# Nanobody design against a Chryseobacterium DUF4468 protein

The target was a DUF4468 domain-containing protein from Chryseobacterium.

Target sequence: MKKLLFILIFIPLFSYAQTECEYVGNDRDNSEYYVKDYKKRNHTDYIETWLKIVRTDKIVKTKKGTIKKSGIVSLEKYKFKCEEKTMALESYADYRNGILIKSGNGFGIENDIVPDSIGESLLDYLCSKF

Starting nanobody, numbered sequentially along the chain: EVQLLESGGGEVQPGGSLRLSCAASGFTLSDAYMSWYRQAPGKQREWVSYIFPGGKVKYAESVKGRFTISRDNAKNTLYLQMSSLRAEDTAVYYCAKYYPSLLPPRDDEDDVVWGQGTLVTVKP

This is the structural model for those sequences.
């Protein structure tokens, strides 16, 4: 009598709350746009998401000369409406080298998404998820 | 070069009306996110009204129903029609152009090109 022994490697079922930035595209200045933690709550007509924006370096003219704004990463919280094709900025935070340098709010205004913009790419990406 | 030139300020009695103008050059006004701001002496600058490229408008609660933002694209000029003026409306009024972005503007003074302002005085 041969007993067939199956060694079952018991793979523990684990759930990870994996929060990843998903690349969507670039704007005309080559700033890179990522979405993170997008969700649509029951009985709402909007998708909430964070945007991560890796901003292209800029040269800004001031009264005292020119300065270079570099190394800025922005986190911005938005609501998108797929049917109306609108977006609204809730809040933002700017970081340089992982250090918060400023934060603030949007105006709470639903803005029409401009065709052929990064806003349309973001809308299309997010709406494809729901 | 982007330039904004405000005009139309002056003295007015309470309950009076004024129309502010902002002549824009160096860009097409209808493509821009535009605002009016005001600053009373010794106070922080505050947002008054907003117009965006599609023509939608929004107002600060303190001016709702009394002020109207509009534009004339042929003249490349932004307007603020003010009525039922009060003493607390006394301020320097600024036209503001947001940095060219195809996204909703941030409430961030670093993202704004300012005009020089026009003074509105509502007599006590």
């Amino acid at each position: 009598m041969k007993k067939l022994l199956f060694i079952l490697i018991f793979i523990p079922l684990f759930s990870y709350a994996q929060t990843e930035c998903e690349y969507v595209g670039n704007d005309r200045d080559n700033s890179e746009y990522y979405v993170k933690d997008y969700k649509k709550r029951n009985h709402t007509d909007y998708i909430e998401t964070w945007l991560k924006i890796v901003r292209t370096d800029k040269i800004v003219k001031t009264k005292k000369g020119t300065i270079k704004k570099s190394g800025i990463v922005s986190l911005e919280k938005y609501k998108f409406k797929c049917e109306e094709k609108t977006m609204a900025l809730e809040s933002y935070a700017d970081y340089r080298n992982g250090i918060l340098i400023k934060s603030g709010n949007g105006f709470g205004i639903e803005n029409d998404i401009v065709p052929d913009s990064i806003g349309e790419s973001l809308l299309d990406y997010l709406c494809s998820k729901f | 070069e982007v330039q904004l030139l405000e005009s139309g300020g002056g003295e007015v009695q309470p309950g009076g009306s004024l129309r502010l103008s902002c002549a824009a050059s160096g860009f097409t006004l209808s493509d821009a996110y535009m605002s009016w701001y005001r600053q009373a002496p010794g106070k922080q600058r505050e947002w008054v009204s907003y117009i965006f490229p599609g023509g939608k408008v929004k107002y600060a609660e303190s001016v709702k129903g009394r002020f109207t933002i509009s534009r004339d694209n042929a003249k490349n000029t932004l307007y603020l029609q003010m009525s039922s003026l009060r003493a607390e409306d006394t301020a320097v009024y600024y036209c503001a152009k947001y940095y060219p972005s195809l996204l909703p503007p941030r409430d961030d003074e670093d993202d704004v090109v300012w005009g020089q302002g026009t003074l509105v005085t509502v007599k006590p």

All structures and effects on binding came from computational prediction, and none was measured.

## 1. Positions 52 and 56

Two CDR2 changes, F to S at position 52 and K to R at position 56, were predicted to strengthen binding. Binder F52 had rested on target I109 and N111, whereas serine only grazed N111. Arginine kept lysine's salt bridge with target D112, added packing against I109 and E110, and hydrogen-bonded to the E110 backbone. Its broader reach may have outweighed the lost ring, though neither change was tried alone. Both were carried forward.

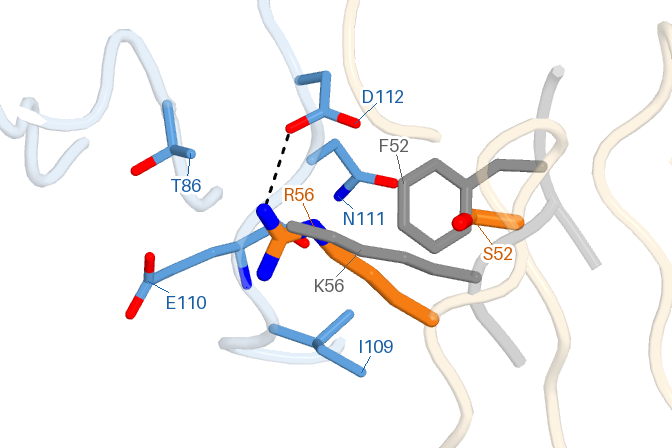
F to S at position 52 and K to R at position 56, with old side chains gray, new ones orange, and target I109, E110, N111 and D112 blue. The close-ups each come from a single predicted structure, whose polar contacts are dashed; a bond that most other predictions lack is treated as absent in the text.

## 2. Position 108

With D to H at position 108 in CDR3, the design was expected to be a much weaker binder than the best design so far. Aspartate had hydrogen-bonded to target Y92 and formed a salt bridge with target K102. Histidine only brushed Y92, and losing those polar links without replacement probably explained the drop.

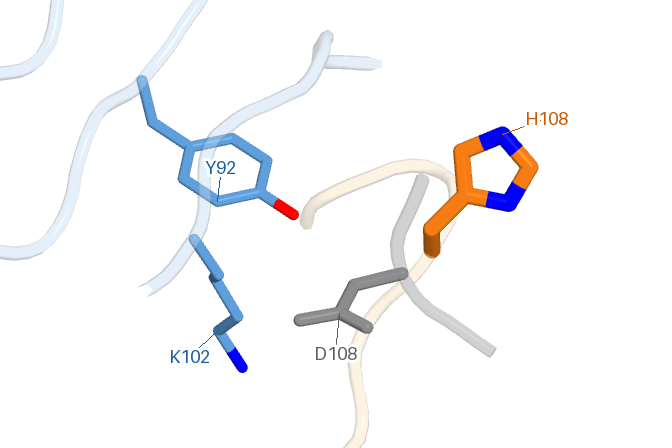
D to H at position 108, beside target Y92 and K102.

## 3. Positions 98 and 104

Combining Y to D at position 98 with P to F at position 104, both in CDR3, was far inferior by the score. Tyrosine had contacted target F107, and proline target Y78, M87 and N111. The new design could not be placed reliably, leaving each change's share unclear.

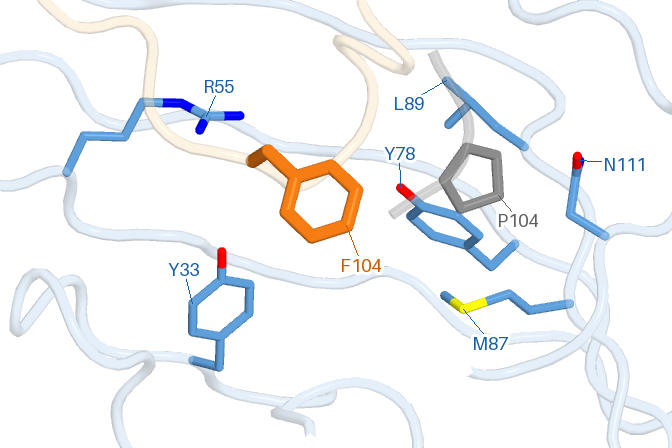
P to F at position 104, overlaid on the earlier pose near target Y78, M87 and N111.

## 4. Position 104

P to D at position 104 was predicted to destabilize the complex greatly, and no dependable binding geometry emerged. Proline had lain against target Y78 and M87, a largely nonpolar patch where burying a charge was probably costly.

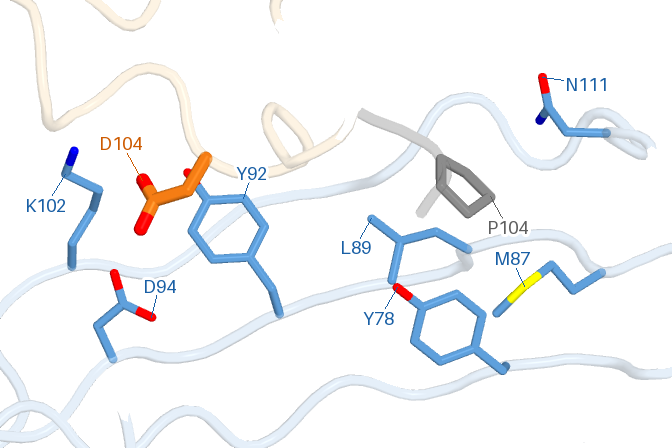
P to D at position 104, overlaid on the earlier pose near target Y78, M87 and L89.

## 5. Position 106

After R to G at position 106 in CDR3, the nanobody was far less likely to bind, by the model. Although close to the positive target R55, arginine had formed salt bridges with E76 and D94 and leaned against L89 and Y92. The new placement was uncertain, but glycine had no side chain to supply those interactions.

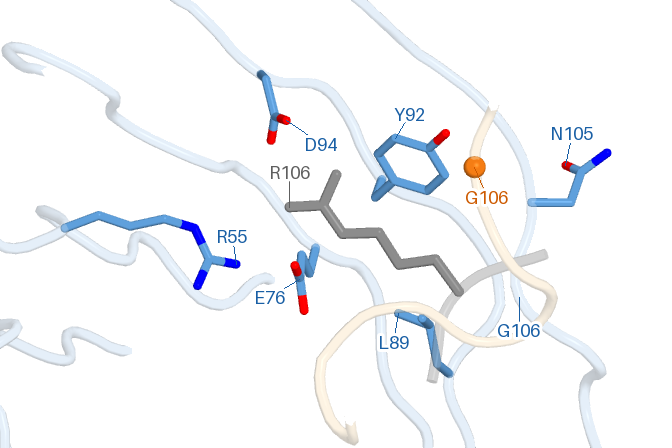
R to G at position 106, overlaid on the earlier pose near target E76, L89, Y92 and D94.

## 6. Position 98

Y to K at position 98 was predicted to weaken binding sharply. Tyrosine's contact with target F107 vanished, and lysine found no lasting partner. Binder D107 and D110 gained links to target N105 and K69, respectively, but these apparently could not replace the packing between two aromatic rings.

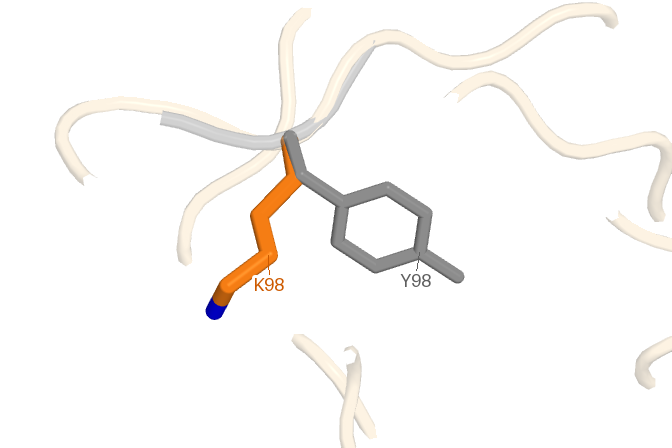
Y to K at position 98, with the old binder overlaid on the new pose and no target residue close enough to draw.

## 7. Positions 33 and 50

The design with Y to Q at position 33 in CDR1 and Y to N at position 50 in CDR2 was inferior by the score. Binder Y33 had sat against target N111, which glutamine scarcely reached. Position 50 kept its contact with target I109 but lost F107 and a hydrogen bond to N111. Either missing ring could have mattered.

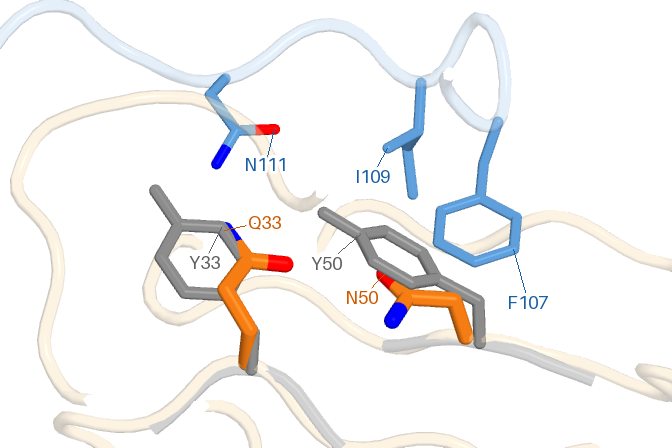
Y to Q at position 33 and Y to N at position 50, beside target F107, I109 and N111.

## 8. Positions 35 and 98

S to F at position 35 in CDR1, together with Y to I at position 98, was expected to give a much weaker binder. Serine had skimmed target F107, while phenylalanine met I109. Isoleucine retained position 98's contact with F107. Binder Y50, however, lost its links to target F107 and N111 as new polar contacts formed elsewhere, suggesting an unfavorable rearrangement.

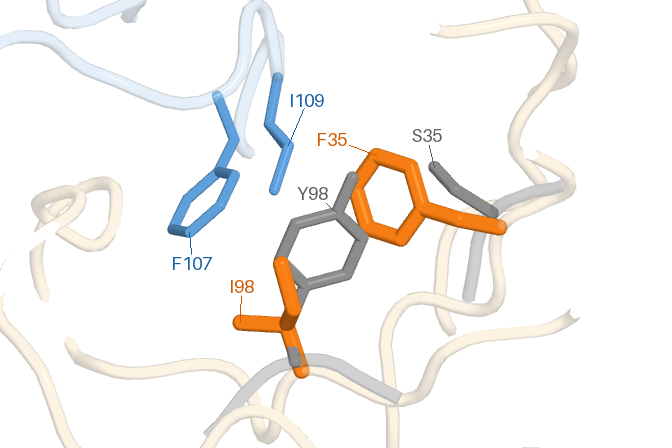
S to F at position 35 and Y to I at position 98 near target F107 and I109, with the old binder overlaid on the new pose.

## 9. Position 106

R to W at position 106 was predicted to destabilize the complex severely, and the model could not settle on a placement. Tryptophan offered bulk but no positive charge for target E76 and D94, so size alone seemed insufficient here.

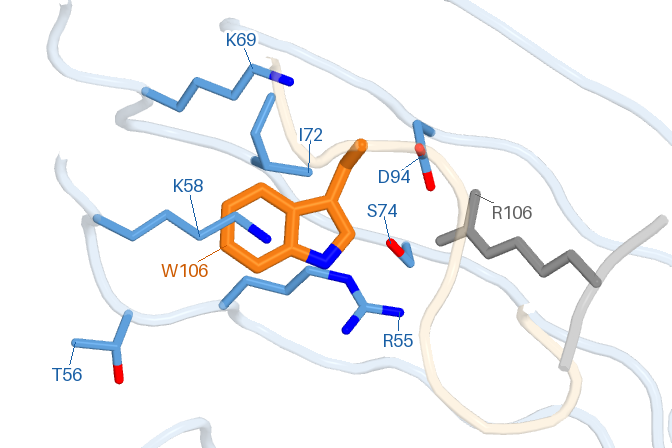
R to W at position 106, overlaid on the earlier pose near target R55, S74 and D94.

## 10. Positions 106 and 110

Pairing R to W at position 106 with D to I at position 110 in CDR3 was far inferior by the score. The geometry was unreliable, and neither side chain could form the earlier salt bridges, including binder D110's with target K102. Since tryptophan alone had fared badly, isoleucine's effect remained unknown.

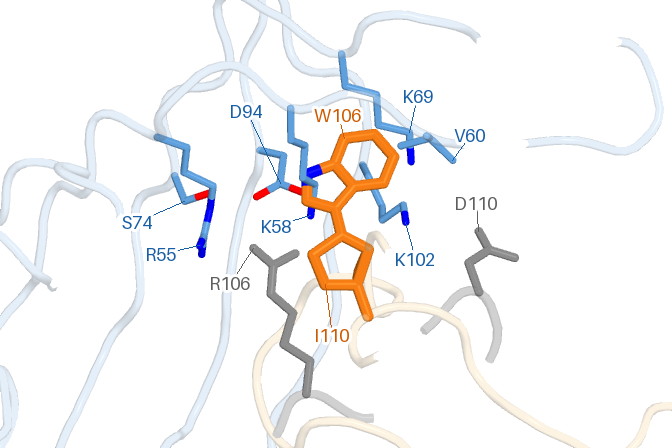
R to W at position 106 and D to I at position 110, overlaid on the earlier pose near target R55, D94 and K102.

## 11. Position 102

By the model, L to K at position 102 in CDR3 made the design much less likely to bind. Leucine had nestled against target V114 and S117. Lysine instead lay near target R28, where the two positive charges probably repelled each other. Binder Y50 and R56 also lost contacts.

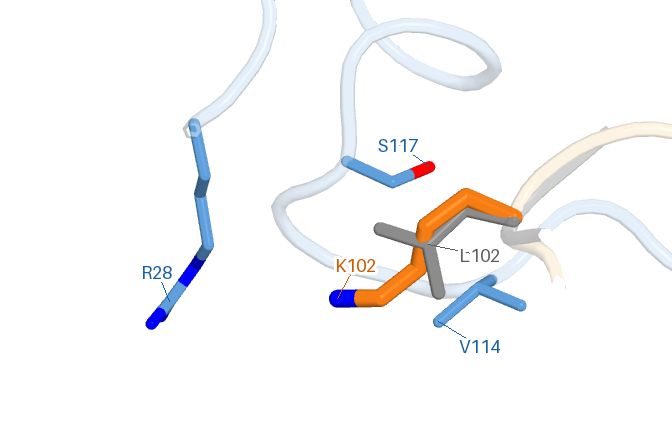
L to K at position 102, beside target R28, V114 and S117.

## 12. Positions 33 and 98

Y to V at position 33 and Y to R at position 98 were together predicted to weaken binding greatly. The tyrosines had contacted target N111 and F107, respectively. No trustworthy complex emerged, though the result fitted the earlier cost of a charge at position 98.

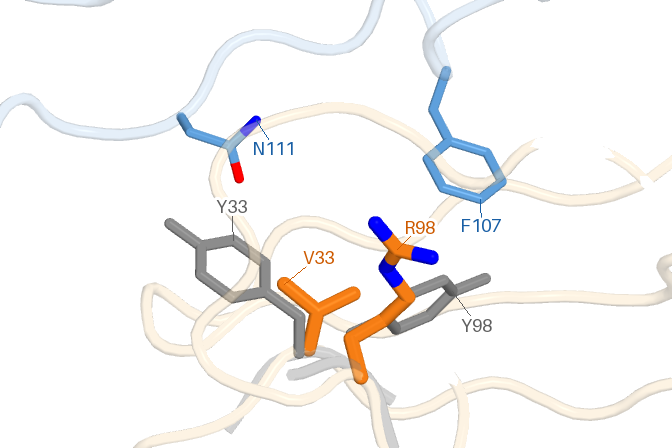
Y to V at position 33 and Y to R at position 98, overlaid on the earlier pose near target F107 and N111.

## 13. Position 58

With K to R at position 58 in CDR2, the design was expected to be a weaker binder. Lysine had lain along target F107 and hydrogen-bonded to its backbone, while arginine contacted I109 instead. The charge was unchanged, so lysine's particular fit probably mattered.

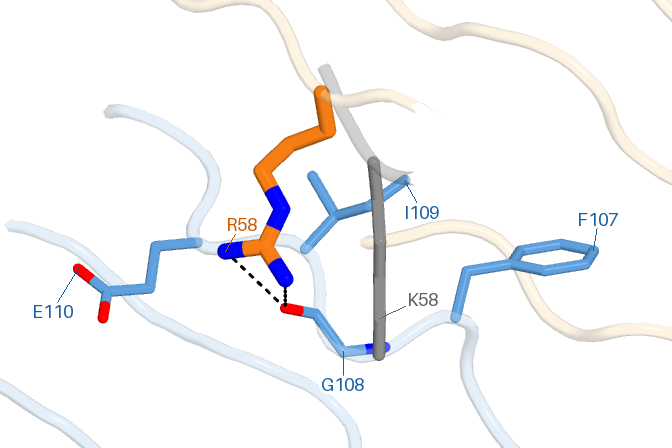
K to R at position 58, beside target F107 and I109.

## 14. Positions 104 and 105

P to F at position 104 plus P to M at position 105 was predicted to destabilize the complex greatly. The first proline had contacted target Y78, M87 and N111, and the second F107. Added bulk or a looser CDR3 may have contributed, but the modelled structure was too uncertain to tell.

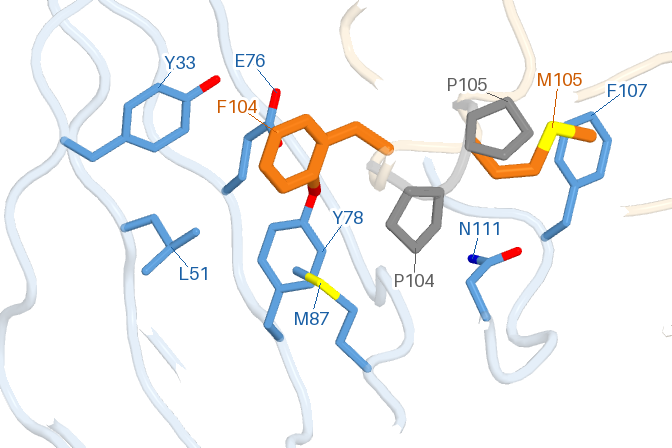
P to F at position 104 and P to M at position 105, beside target Y78, M87, F107 and N111.

## 15. Positions 58 and 103

K to R at position 58, combined with L to G at position 103 in CDR3, was far inferior by the score and gave no reliable placement. Leucine had contacted target Y33, M87 and I118. Arginine alone had cost less, suggesting that this hydrophobic packing was important.

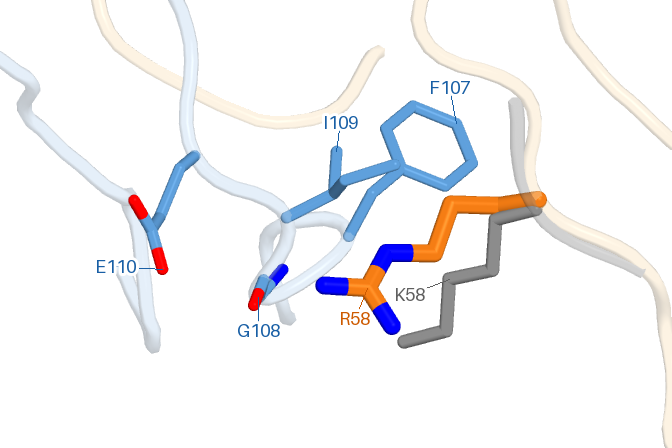
K to R at position 58, overlaid on the earlier pose near target F107 and I109.

## 16. Position 104

P to L at position 104 was predicted to stabilize the complex and was carried forward. Leucine kept proline's contacts with target Y78, M87 and N111 and also reached A88 and L89. Binder L103 gained target Y78, although binder R56 and L102 lost some packing. A branched aliphatic side chain seemed to fill this nonpolar patch more fully.

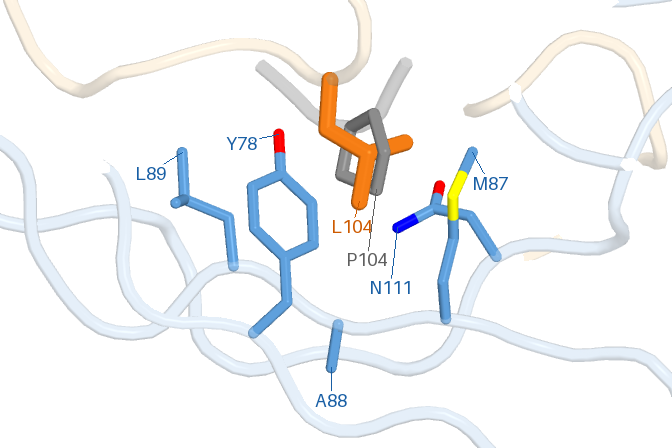
P to L at position 104, beside target Y78, M87, A88, L89 and N111.

## 17. Positions 107 and 108

D to L at position 107 and D to S at position 108, both in CDR3, were together superior by the score to the best design so far, and were kept. Leucine preserved the backbone hydrogen bond with target N105 and the contact with F107, whose ring may have preferred a nonpolar neighbor. Serine gave up target Y92 and replaced the salt bridge to target K102 with a hydrogen bond. Binder D111 gained a salt bridge to that lysine, perhaps compensating, while binder Y99 and E109 lost contacts. Neither change could be credited alone.

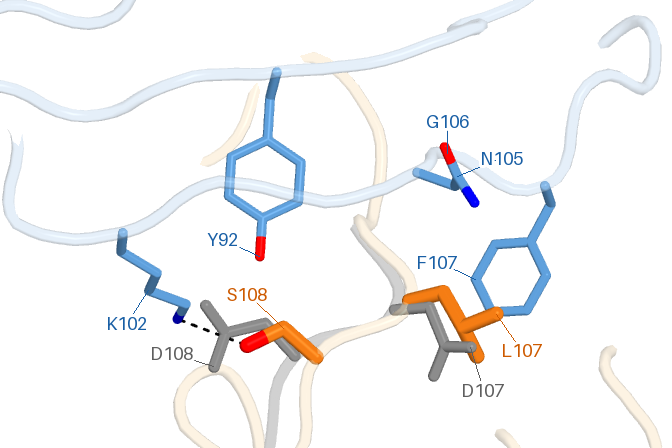
D to L at position 107 and D to S at position 108, beside target Y92, K102, N105 and F107.

## What the predictions favored

Design 17 was the best overall and was expected to be a much stronger binder than the start. It carried S52, R56, L104, L107 and S108.

Final sequence: EVQLLESGGGEVQPGGSLRLSCAASGFTLSDAYMSWYRQAPGKQREWVSYISPGGRVKYAESVKGRFTISRDNAKNTLYLQMSSLRAEDTAVYYCAKYYPSLLLPRLSEDDVVWGQGTLVTVKP

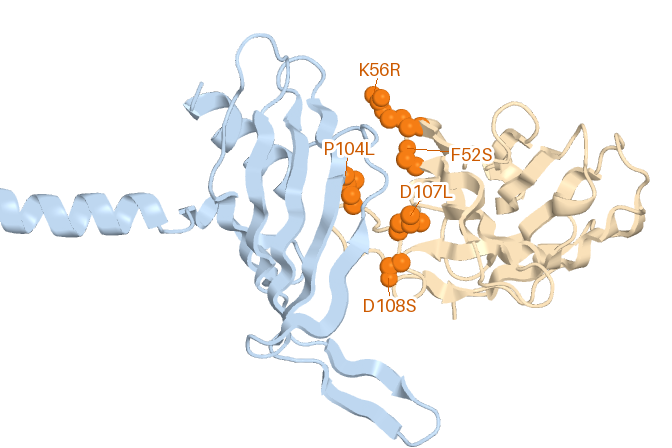
The final complex, with the target pale blue, the binder pale orange and side chains differing from the start as orange spheres.

The predictions favored an interface carried mainly by CDR3. Leucines at binder positions 103 and 104 covered the patch around target Y78 and M87, while binder W47, Y50, K58, Y98, P105 and L107 surrounded target F107. Charges were best matched, with binder R106 facing target E76 and D94, binder R56 facing target D112, and polar or acidic side chains at positions 108, 110 and 111 engaging target K102.

The model disfavored lysine at binder positions 98 and 102, aspartate at 104, histidine at 108, arginine at 58, and glycine or tryptophan at 106. Glycine at 103, phenylalanine at 35 or 104, and loss of the tyrosines at 33 and 50 also looked best avoided, though these were tried only alongside other changes.